# Side-chain swaps in a minibinder against a Pseudomonas DUF1652 protein

## The starting design

The starting design was a 77-residue minibinder that laid a β-sheet across helices of its target, a DUF1652 domain-containing protein from an unclassified Pseudomonas.

Target sequence: MFLSALELRNIIESSFLPKRCQCTLSPDLSMTVKVFADGETDQIDLLKTGIDAQQLNGCREINELIATLRSDLQNHYTEPGNTQGMRKAL

Starting binder sequence: SLPFLTLKEAKEKVEEAKKSGEELRVAYELVDPDADKPKEVDPSKFSDDGRALLIPWPEKDENGKTYWQVNLFVFKN

The predicted pose of the binder on its target:
Amino acid sequence: MFLSALELRNIIESSFLPKRCQCTLSPDLSMTVKVFADGETDQIDLLKTGIDAQQLNGCREINELIATLRSDLQNHYTEPGNTQGMRKAL
Amino acid sequence: SLPFLTLKEAKEKVEEAKKSGEELRVAYELVDPDADKPKEVDPSKFSDDGRALLIPWPEKDENGKTYWQVNLFVFKN
């Protein structure tokens, strides 16, 4: 795997700050990302399961995953294209 | 898949992106497998040859204006 499980967890969880995020990686490399609502609550704003961490073999794959998760979080759906220009620059 | 950037390359990409006129807010985050919580770091304390990763996304400020949050991840080793 491109990153260790702990490194990957660190990166994904940090990408949602200040929102609380829990990233869990199972032994079969299936990943679950849970992003909680703002404030002192257990309400979940985003839950993604069944993510295949074995396919996260490079910076592009990780960046695309985080972009997808953040898009889903903002609108509960993908907002394709509105972030694309900056991601290409970076 | 693309390889990691060096810290120097990541800094250069951020500076070049700033020239586009886009508002960027850059946070340098440490990737430390021993830490329980993410933390910001001072990049001047890390080797320019070290590994780095850039993750940009759009955010909104308190007035609803869009800016780019850019996390520049610095690896401990």
């Amino acid at each position: 795997m491109f990153l260790s499980a702990l490194e990957l967890r660190n990166i994904i969880e940090s990408s949602f700050l200040p929102k609380r995020c829990q990233c869990t990686l199972s032994p079969d490399l299936s990943m679950t990302v849970k992003v909680f609502a703002d404030g002192e609550t257990d309400q979940i704003d985003l839950l993604k399961t069944g993510i295949d961490a074995q396919q996260l073999n490079g910076c592009r794959e990780i960046n695309e995953l985080i972009a997808t998760l953040r898009s889903d979080l903002q609108n509960h759906y993908t907002e394709p294209g509105n972030t694309q220009g900056m991601r290409k620059a970076l | 898949s693309l390889p990691f950037l060096t810290l120097k390359e990541a800094k250069e990409k951020v500076e070049e992106a700033k020239k586009s006129g886009e508002e960027l807010r850059v946070a340098y985050e440490l990737v430390d497998p021993d830490a329980d919580k993410p933390k910001e770091v001072d990049p001047s304390k890390f080797s320019d040859d070290g590994r780095a990763l850039l993750i940009p996304w759009p955010e909104k400020d308190e007035n609803g204006k869009t800016y780019w949050q850019v996390n520049l991840f610095v690896f401990k080793n």

All structures here were computed rather than measured, as was every gain, loss or tie.

From the binder's sheet, Val31, Leu53, Phe73 and Phe75 gathered around target Ile11, while Ile55 lay against target Asn63 and Ile66, and Trp57 against target Ser15 and Arg70. Salt bridges joined binder Arg51 to target Glu7 and binder Glu59 to target Arg70. Binder Phe4, Pro33 and Pro38 added packing from loops. Each step was made on the running best and compared with it.

## Tyrosine in place of Ile55

Tyrosine in place of binder Ile55 was predicted to weaken binding. The isoleucine, on the second strand, had rested against target Asn63 and Ile66, and with tyrosine the binder could not be placed reliably. A long, rigid ring may have been too bulky between sheet and helix. The swap was dropped.

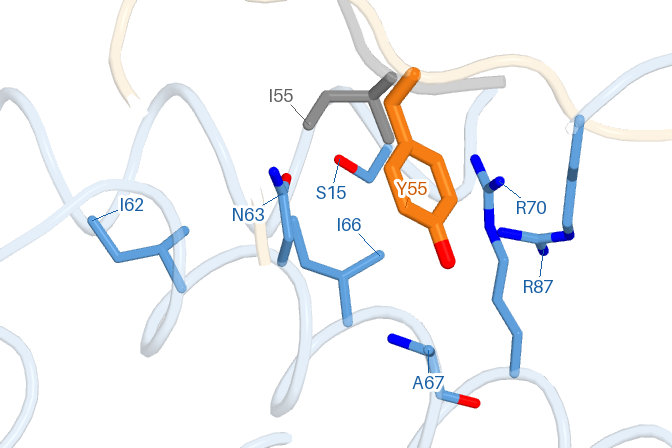
Tyrosine in place of Ile55 near target Asn63 and Ile66, with the old side chain in gray, the new one in orange and target residues in blue. The close-ups each come from a single predicted structure, whose polar contacts are dashed; the discussion ignores those that don't recur across predictions.

## Methionine in place of Phe73, alanine in place of Phe75

With methionine in place of Phe73 and alanine in place of Phe75, the binder was predicted to bind worse. These third-strand rings had both covered target Ile11, with Phe73 also reaching target Ser14 and Phe75 reaching target Leu3 and Glu7. No dependable arrangement of the complex emerged. Lost hydrophobic surface was a likely cause, though neither swap could be blamed separately, and both were discarded.

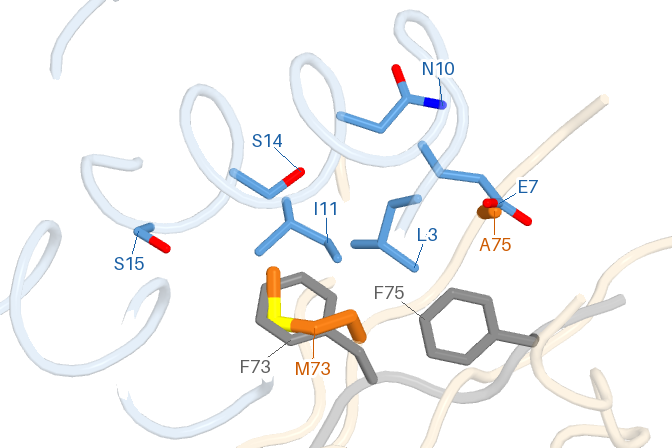
Methionine in place of Phe73 and alanine in place of Phe75, with target Leu3, Glu7, Ile11 and Ser14.

## Tyrosine in place of Phe73

Tyrosine in place of Phe73 was predicted to be neutral. The ring still lay on target Ile11 and Ser14, and the tyrosine added hydrogen bonds to Ser14 and the Ile11 backbone. Elsewhere, binder Leu24 met target Met86, but binder Pro33 left target Leu6 and binder Pro38 left target Leu17. Gains and losses may have cancelled, and the starting design remained the running best.

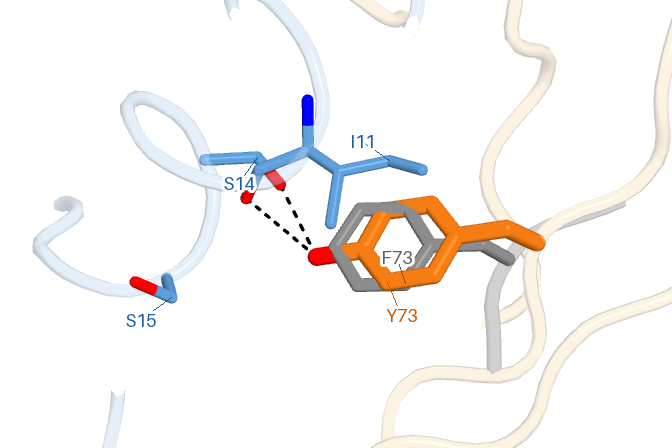
Tyrosine in place of Phe73 beside target Ile11, Ser14 and Ser15.

## Lysine in place of Pro38

Lysine in place of Pro38 left predicted binding about the same. The loop proline had touched target Ser14 and Leu17, whereas lysine kept only Leu17. Its hydrocarbon stem could plausibly stand in for part of the proline ring. The swap was not kept.

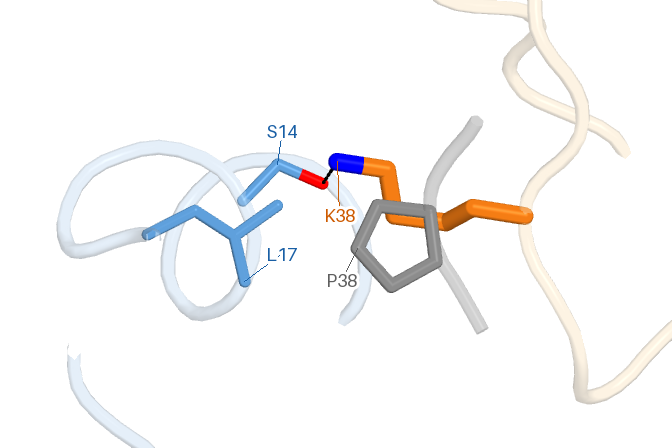
Lysine in place of Pro38 with target Ser14 and Leu17.

## Alanine in place of Ser1, serine in place of Leu2

The modelled interface was no better or worse with alanine in place of Ser1 and serine in place of Leu2. The original residues had only grazed target Asn57 through Arg60, and their replacements made no lasting contact. The binder shifted, bringing its Pro3 against target Phe2. The extreme N-terminus appeared to contribute little, and neither swap was retained.

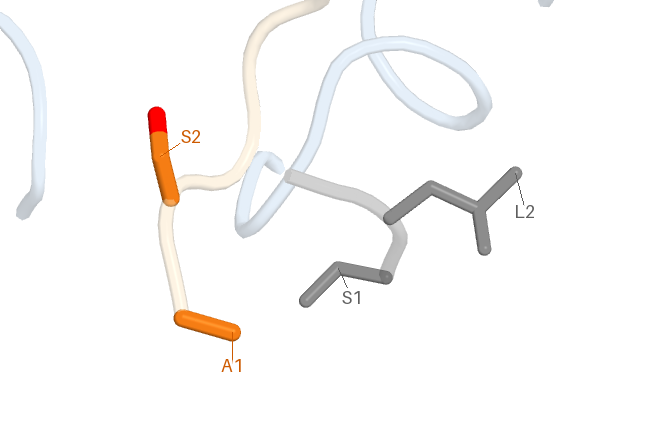
Alanine in place of Ser1 and serine in place of Leu2, with the old binder overlaid on the new pose and no target residue close enough to draw.

## Asparagine in place of Ser1

Asparagine in place of Ser1 had no appreciable predicted effect. Serine had brushed target Asn57, and the longer amide also brushed target Gly58 and Glu61. Such glancing contacts, probably exposed to water, would be expected to add little. Serine stayed.

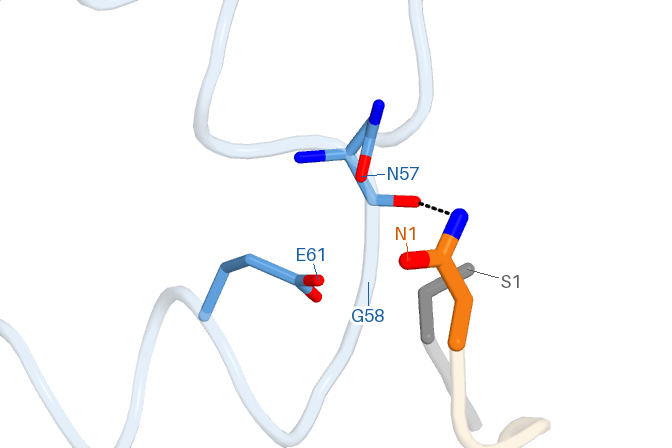
Asparagine in place of Ser1 near target Asn57, Gly58 and Glu61.

## Alanine in place of Pro56, tyrosine in place of Phe73

Together, alanine in place of Pro56 and tyrosine in place of Phe73 were predicted to strengthen binding. The second-strand proline had scarcely reached target Asn63, but alanine formed a backbone hydrogen bond to it and touched target Leu90. Tyr73 kept the packing on target Ile11 and hydrogen-bonded to target Ser14.

As the binder shifted, its Leu54 backbone also bonded to Asn63, its Ile55 reached target Ile62, and its Pro38 traded target Leu17 for Asn10. Binder Pro33 lost target Leu6. Since tyrosine alone had been neutral, the gain presumably needed the alanine, by itself or in combination. Removing proline frees a backbone NH and relaxes a strand, which may have helped it meet Asn63. Both swaps entered the running best.

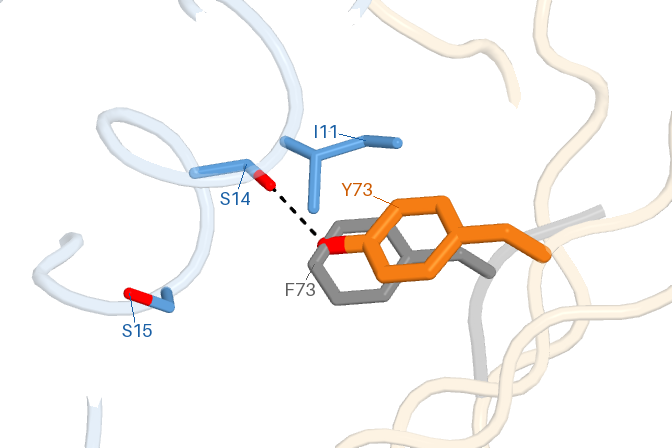
Tyrosine in place of Phe73, shown with target Ile11, Ser14 and Ser15.

## Isoleucine in place of Val14

Isoleucine in place of binder Val14 was predicted to be neutral. Neither residue at this first-helix position made steady contact with the target, so the extra carbon presumably had nothing to offer the interface. Valine was retained.

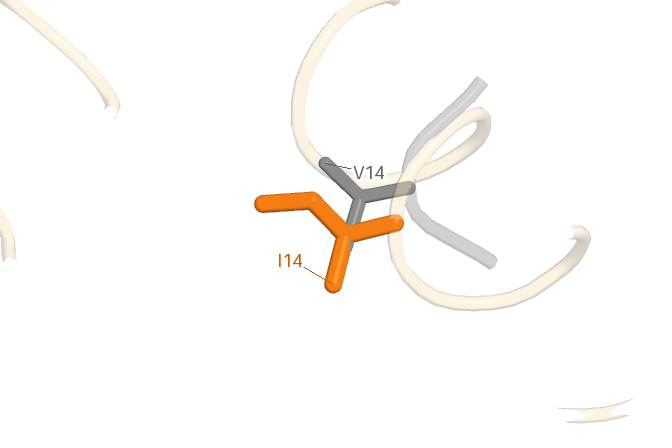
Isoleucine in place of Val14, with no target residue near enough to show.

## Isoleucine in place of both Trp68 and Tyr73

A design with isoleucine in place of both Trp68 and Tyr73 was expected to be a weaker binder. On the third strand, Trp68 had leaned on target Thr83 and Met86, contacts that isoleucine did not sustain. Ile73 still touched target Ile11 but had no hydroxyl to bond with target Ser14. Either loss could have mattered, and the pair was set aside.

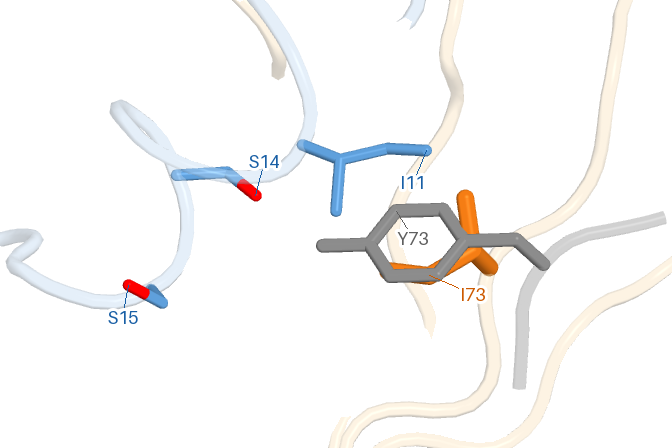
Isoleucine in place of Tyr73 next to target Ile11, Ser14 and Ser15.

## Valine in place of Asp36

With valine in place of Asp36, predicted binding was essentially unchanged. Both loop residues hydrogen-bonded to target Asn10 through the backbone, which likely explained why the side chain mattered so little. The running best kept aspartate.

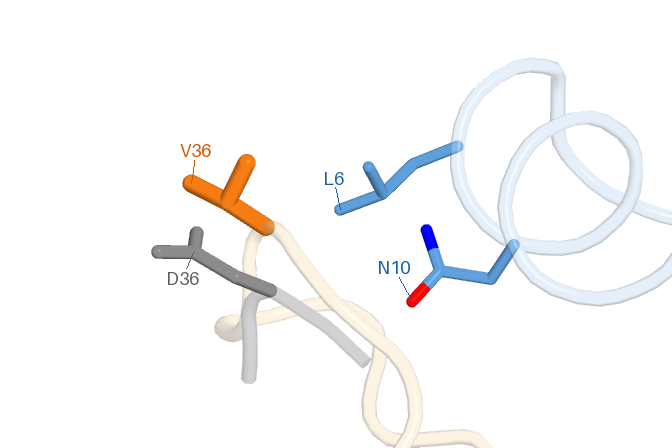
Valine in place of Asp36 near target Leu6 and Asn10.

## Threonine in place of Val70

Threonine in place of Val70 was predicted to be strongly deleterious. The third-strand valine had only skimmed target Leu90, yet the threonine variant had no trustworthy docked position. That faint contact did not explain the loss. Exchanging a methyl for a hydroxyl may have disturbed a nonpolar environment, perhaps within the binder itself. The swap was rejected.

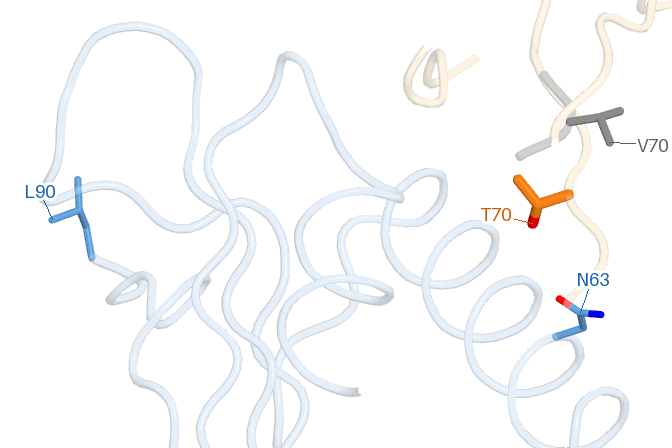
Threonine in place of Val70 with target Asn63 and Leu90.

## Leucine in place of Ile55

The modelled interface improved with leucine in place of Ile55. Isoleucine had contacted target Ile62, Asn63 and Ile66, while leucine kept only Asn63, so local packing did not explain the gain.

The binder shifted, however. Its Ser1 met target Gly58, its Asp32 backbone bonded to target Asn10, and its Pro33 returned to target Leu6. In exchange, binder Pro38 left Asn10, binder Leu54 lost its bond to Asn63, and binder Trp57 left target Ser15. Leucine may have allowed a better overall seating without the bulk of tyrosine, and it was carried forward.

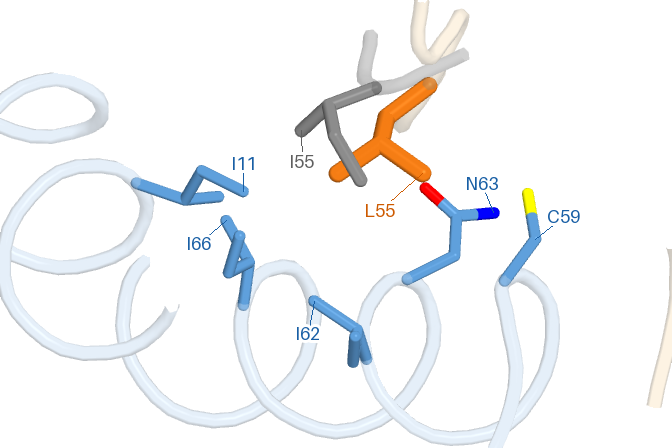
Leucine in place of Ile55 among target Cys59, Ile62, Asn63 and Ile66.

## Asparagine in place of Asp32

Asparagine in place of Asp32 was predicted to weaken binding. The loop's backbone hydrogen bond from this position to target Asn10 faded to a light touch. Binder Ala35 bonded to Asn10 instead and Trp57 regained target Ser15, but binder Pro38 and Glu59 lost their packing on target Glu13 and Arg70, respectively. The carboxylate may have helped hold the loop's shape. Aspartate stayed.

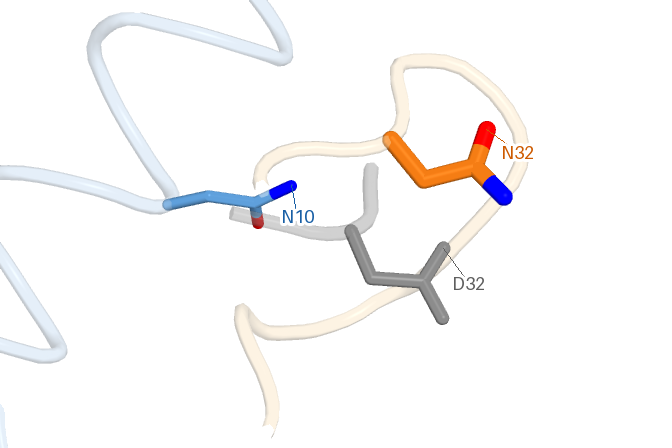
Asparagine in place of Asp32 beside target Asn10.

## Glutamate in place of Lys45

Glutamate in place of Lys45 was predicted to be beneficial. Neither loop residue held a contact with the target, although binder Lys60 gained a backbone hydrogen bond to target Gln74. The contacts did not explain how the charge reversal acted, so an indirect effect on the binder's shape or electrostatics was only a guess. Glu45 joined the running best.

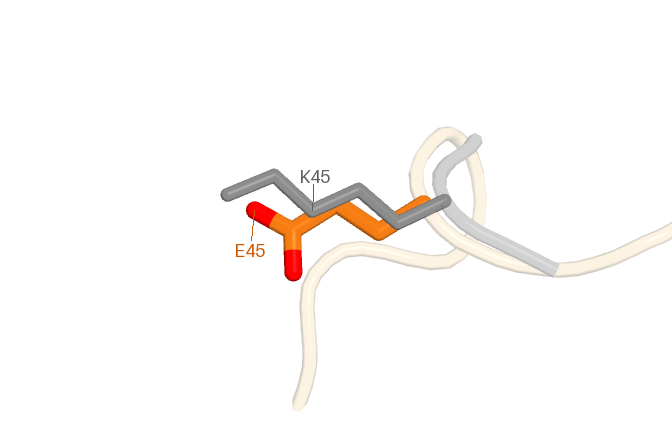
Glutamate in place of Lys45, with no target residue within drawing range.

## Tyrosine in place of Phe75

The modelled interface deteriorated sharply with tyrosine in place of Phe75. Phenylalanine had sat against target Leu3 and Glu7, and the variant yielded no credible binding position. The added hydroxyl may have been crowded or buried without a partner. Alongside the earlier pair containing alanine, this suggested a site suited to a plain nonpolar ring. Phenylalanine was kept.

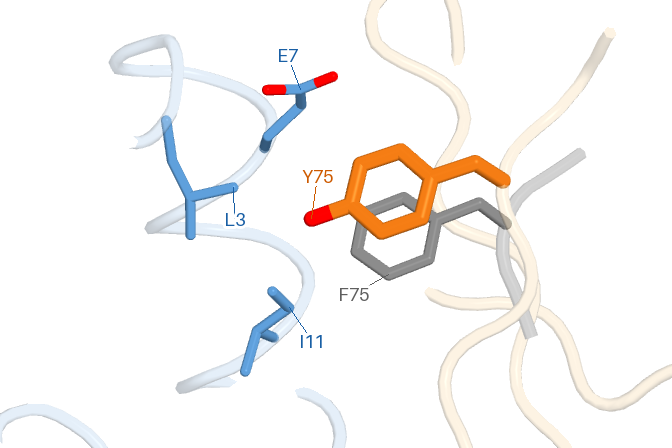
Tyrosine in place of Phe75 by target Leu3, Glu7 and Ile11.

## Isoleucine in place of Leu53

With isoleucine in place of Leu53, the design was predicted to bind better. The second-strand leucine had touched only target Cys59, whereas isoleucine also reached target Phe2 and Leu3. Branching nearer the backbone probably fitted this hydrophobic patch more closely, and it generally suits β-strands. Binder Lys60 also gained packing on target Gln74. The swap was adopted.

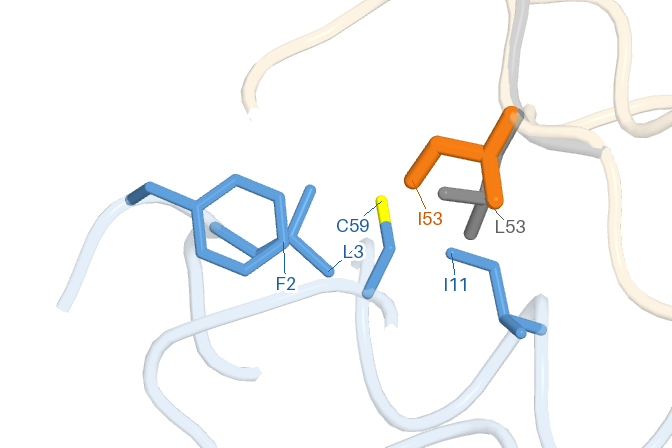
Isoleucine in place of Leu53 with target Phe2, Leu3, Ile11 and Cys59.

## The final design and what the target wants

The best design carried Glu45, Ile53, Leu55, Ala56 and Tyr73. It was expected to be a much stronger binder than the start, and its interface was modelled with confidence.

Final binder sequence: SLPFLTLKEAKEKVEEAKKSGEELRVAYELVDPDADKPKEVDPSEFSDDGRAILLAWPEKDENGKTYWQVNLYVFKN

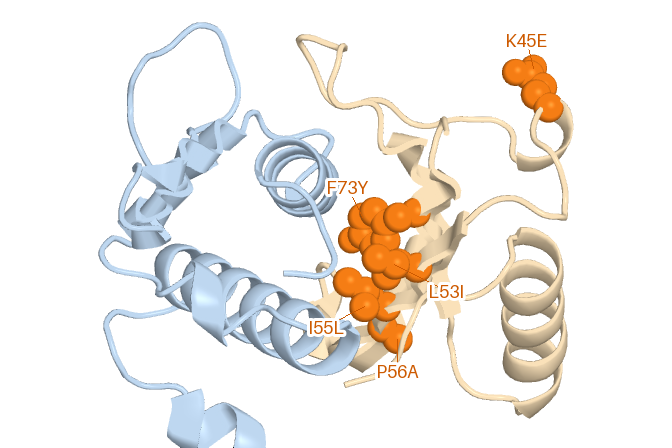
The whole final complex, with the target in pale blue, the binder in pale orange and the side chains that differ from the start as orange spheres.

The predictions favored a nonpolar sheet face over target Phe2, Leu3, Ile11 and Cys59, supplied by binder Phe4, Val31, Ile53, Leu55, Tyr73 and Phe75. Position 53 did better with isoleucine, 55 with leucine and 75 with phenylalanine. Position 73 accepted either phenylalanine or tyrosine, the latter ending up hydrogen-bonded to target Ser15.

Around this core, the favored design offered backbone hydrogen bonds from Asp32, Ala56 and Lys60 to target Asn10, Asn63 and Gln74, respectively. Binder Trp57 covered target Ile66, Ala67 and Arg70, and the salt bridges from Arg51 to target Glu7 and Glu59 to target Arg70 persisted, though these three binder residues were never varied. Away from the interface, glutamate was preferred to lysine at 45.

The swaps tried at binder positions 1, 2, 14, 36 and 38 made little predicted difference. The predictions argued against tyrosine at 55 or 75, threonine at 70, asparagine at 32, and removing the aromatic rings at 73 and 75 together or at 68 and 73 together.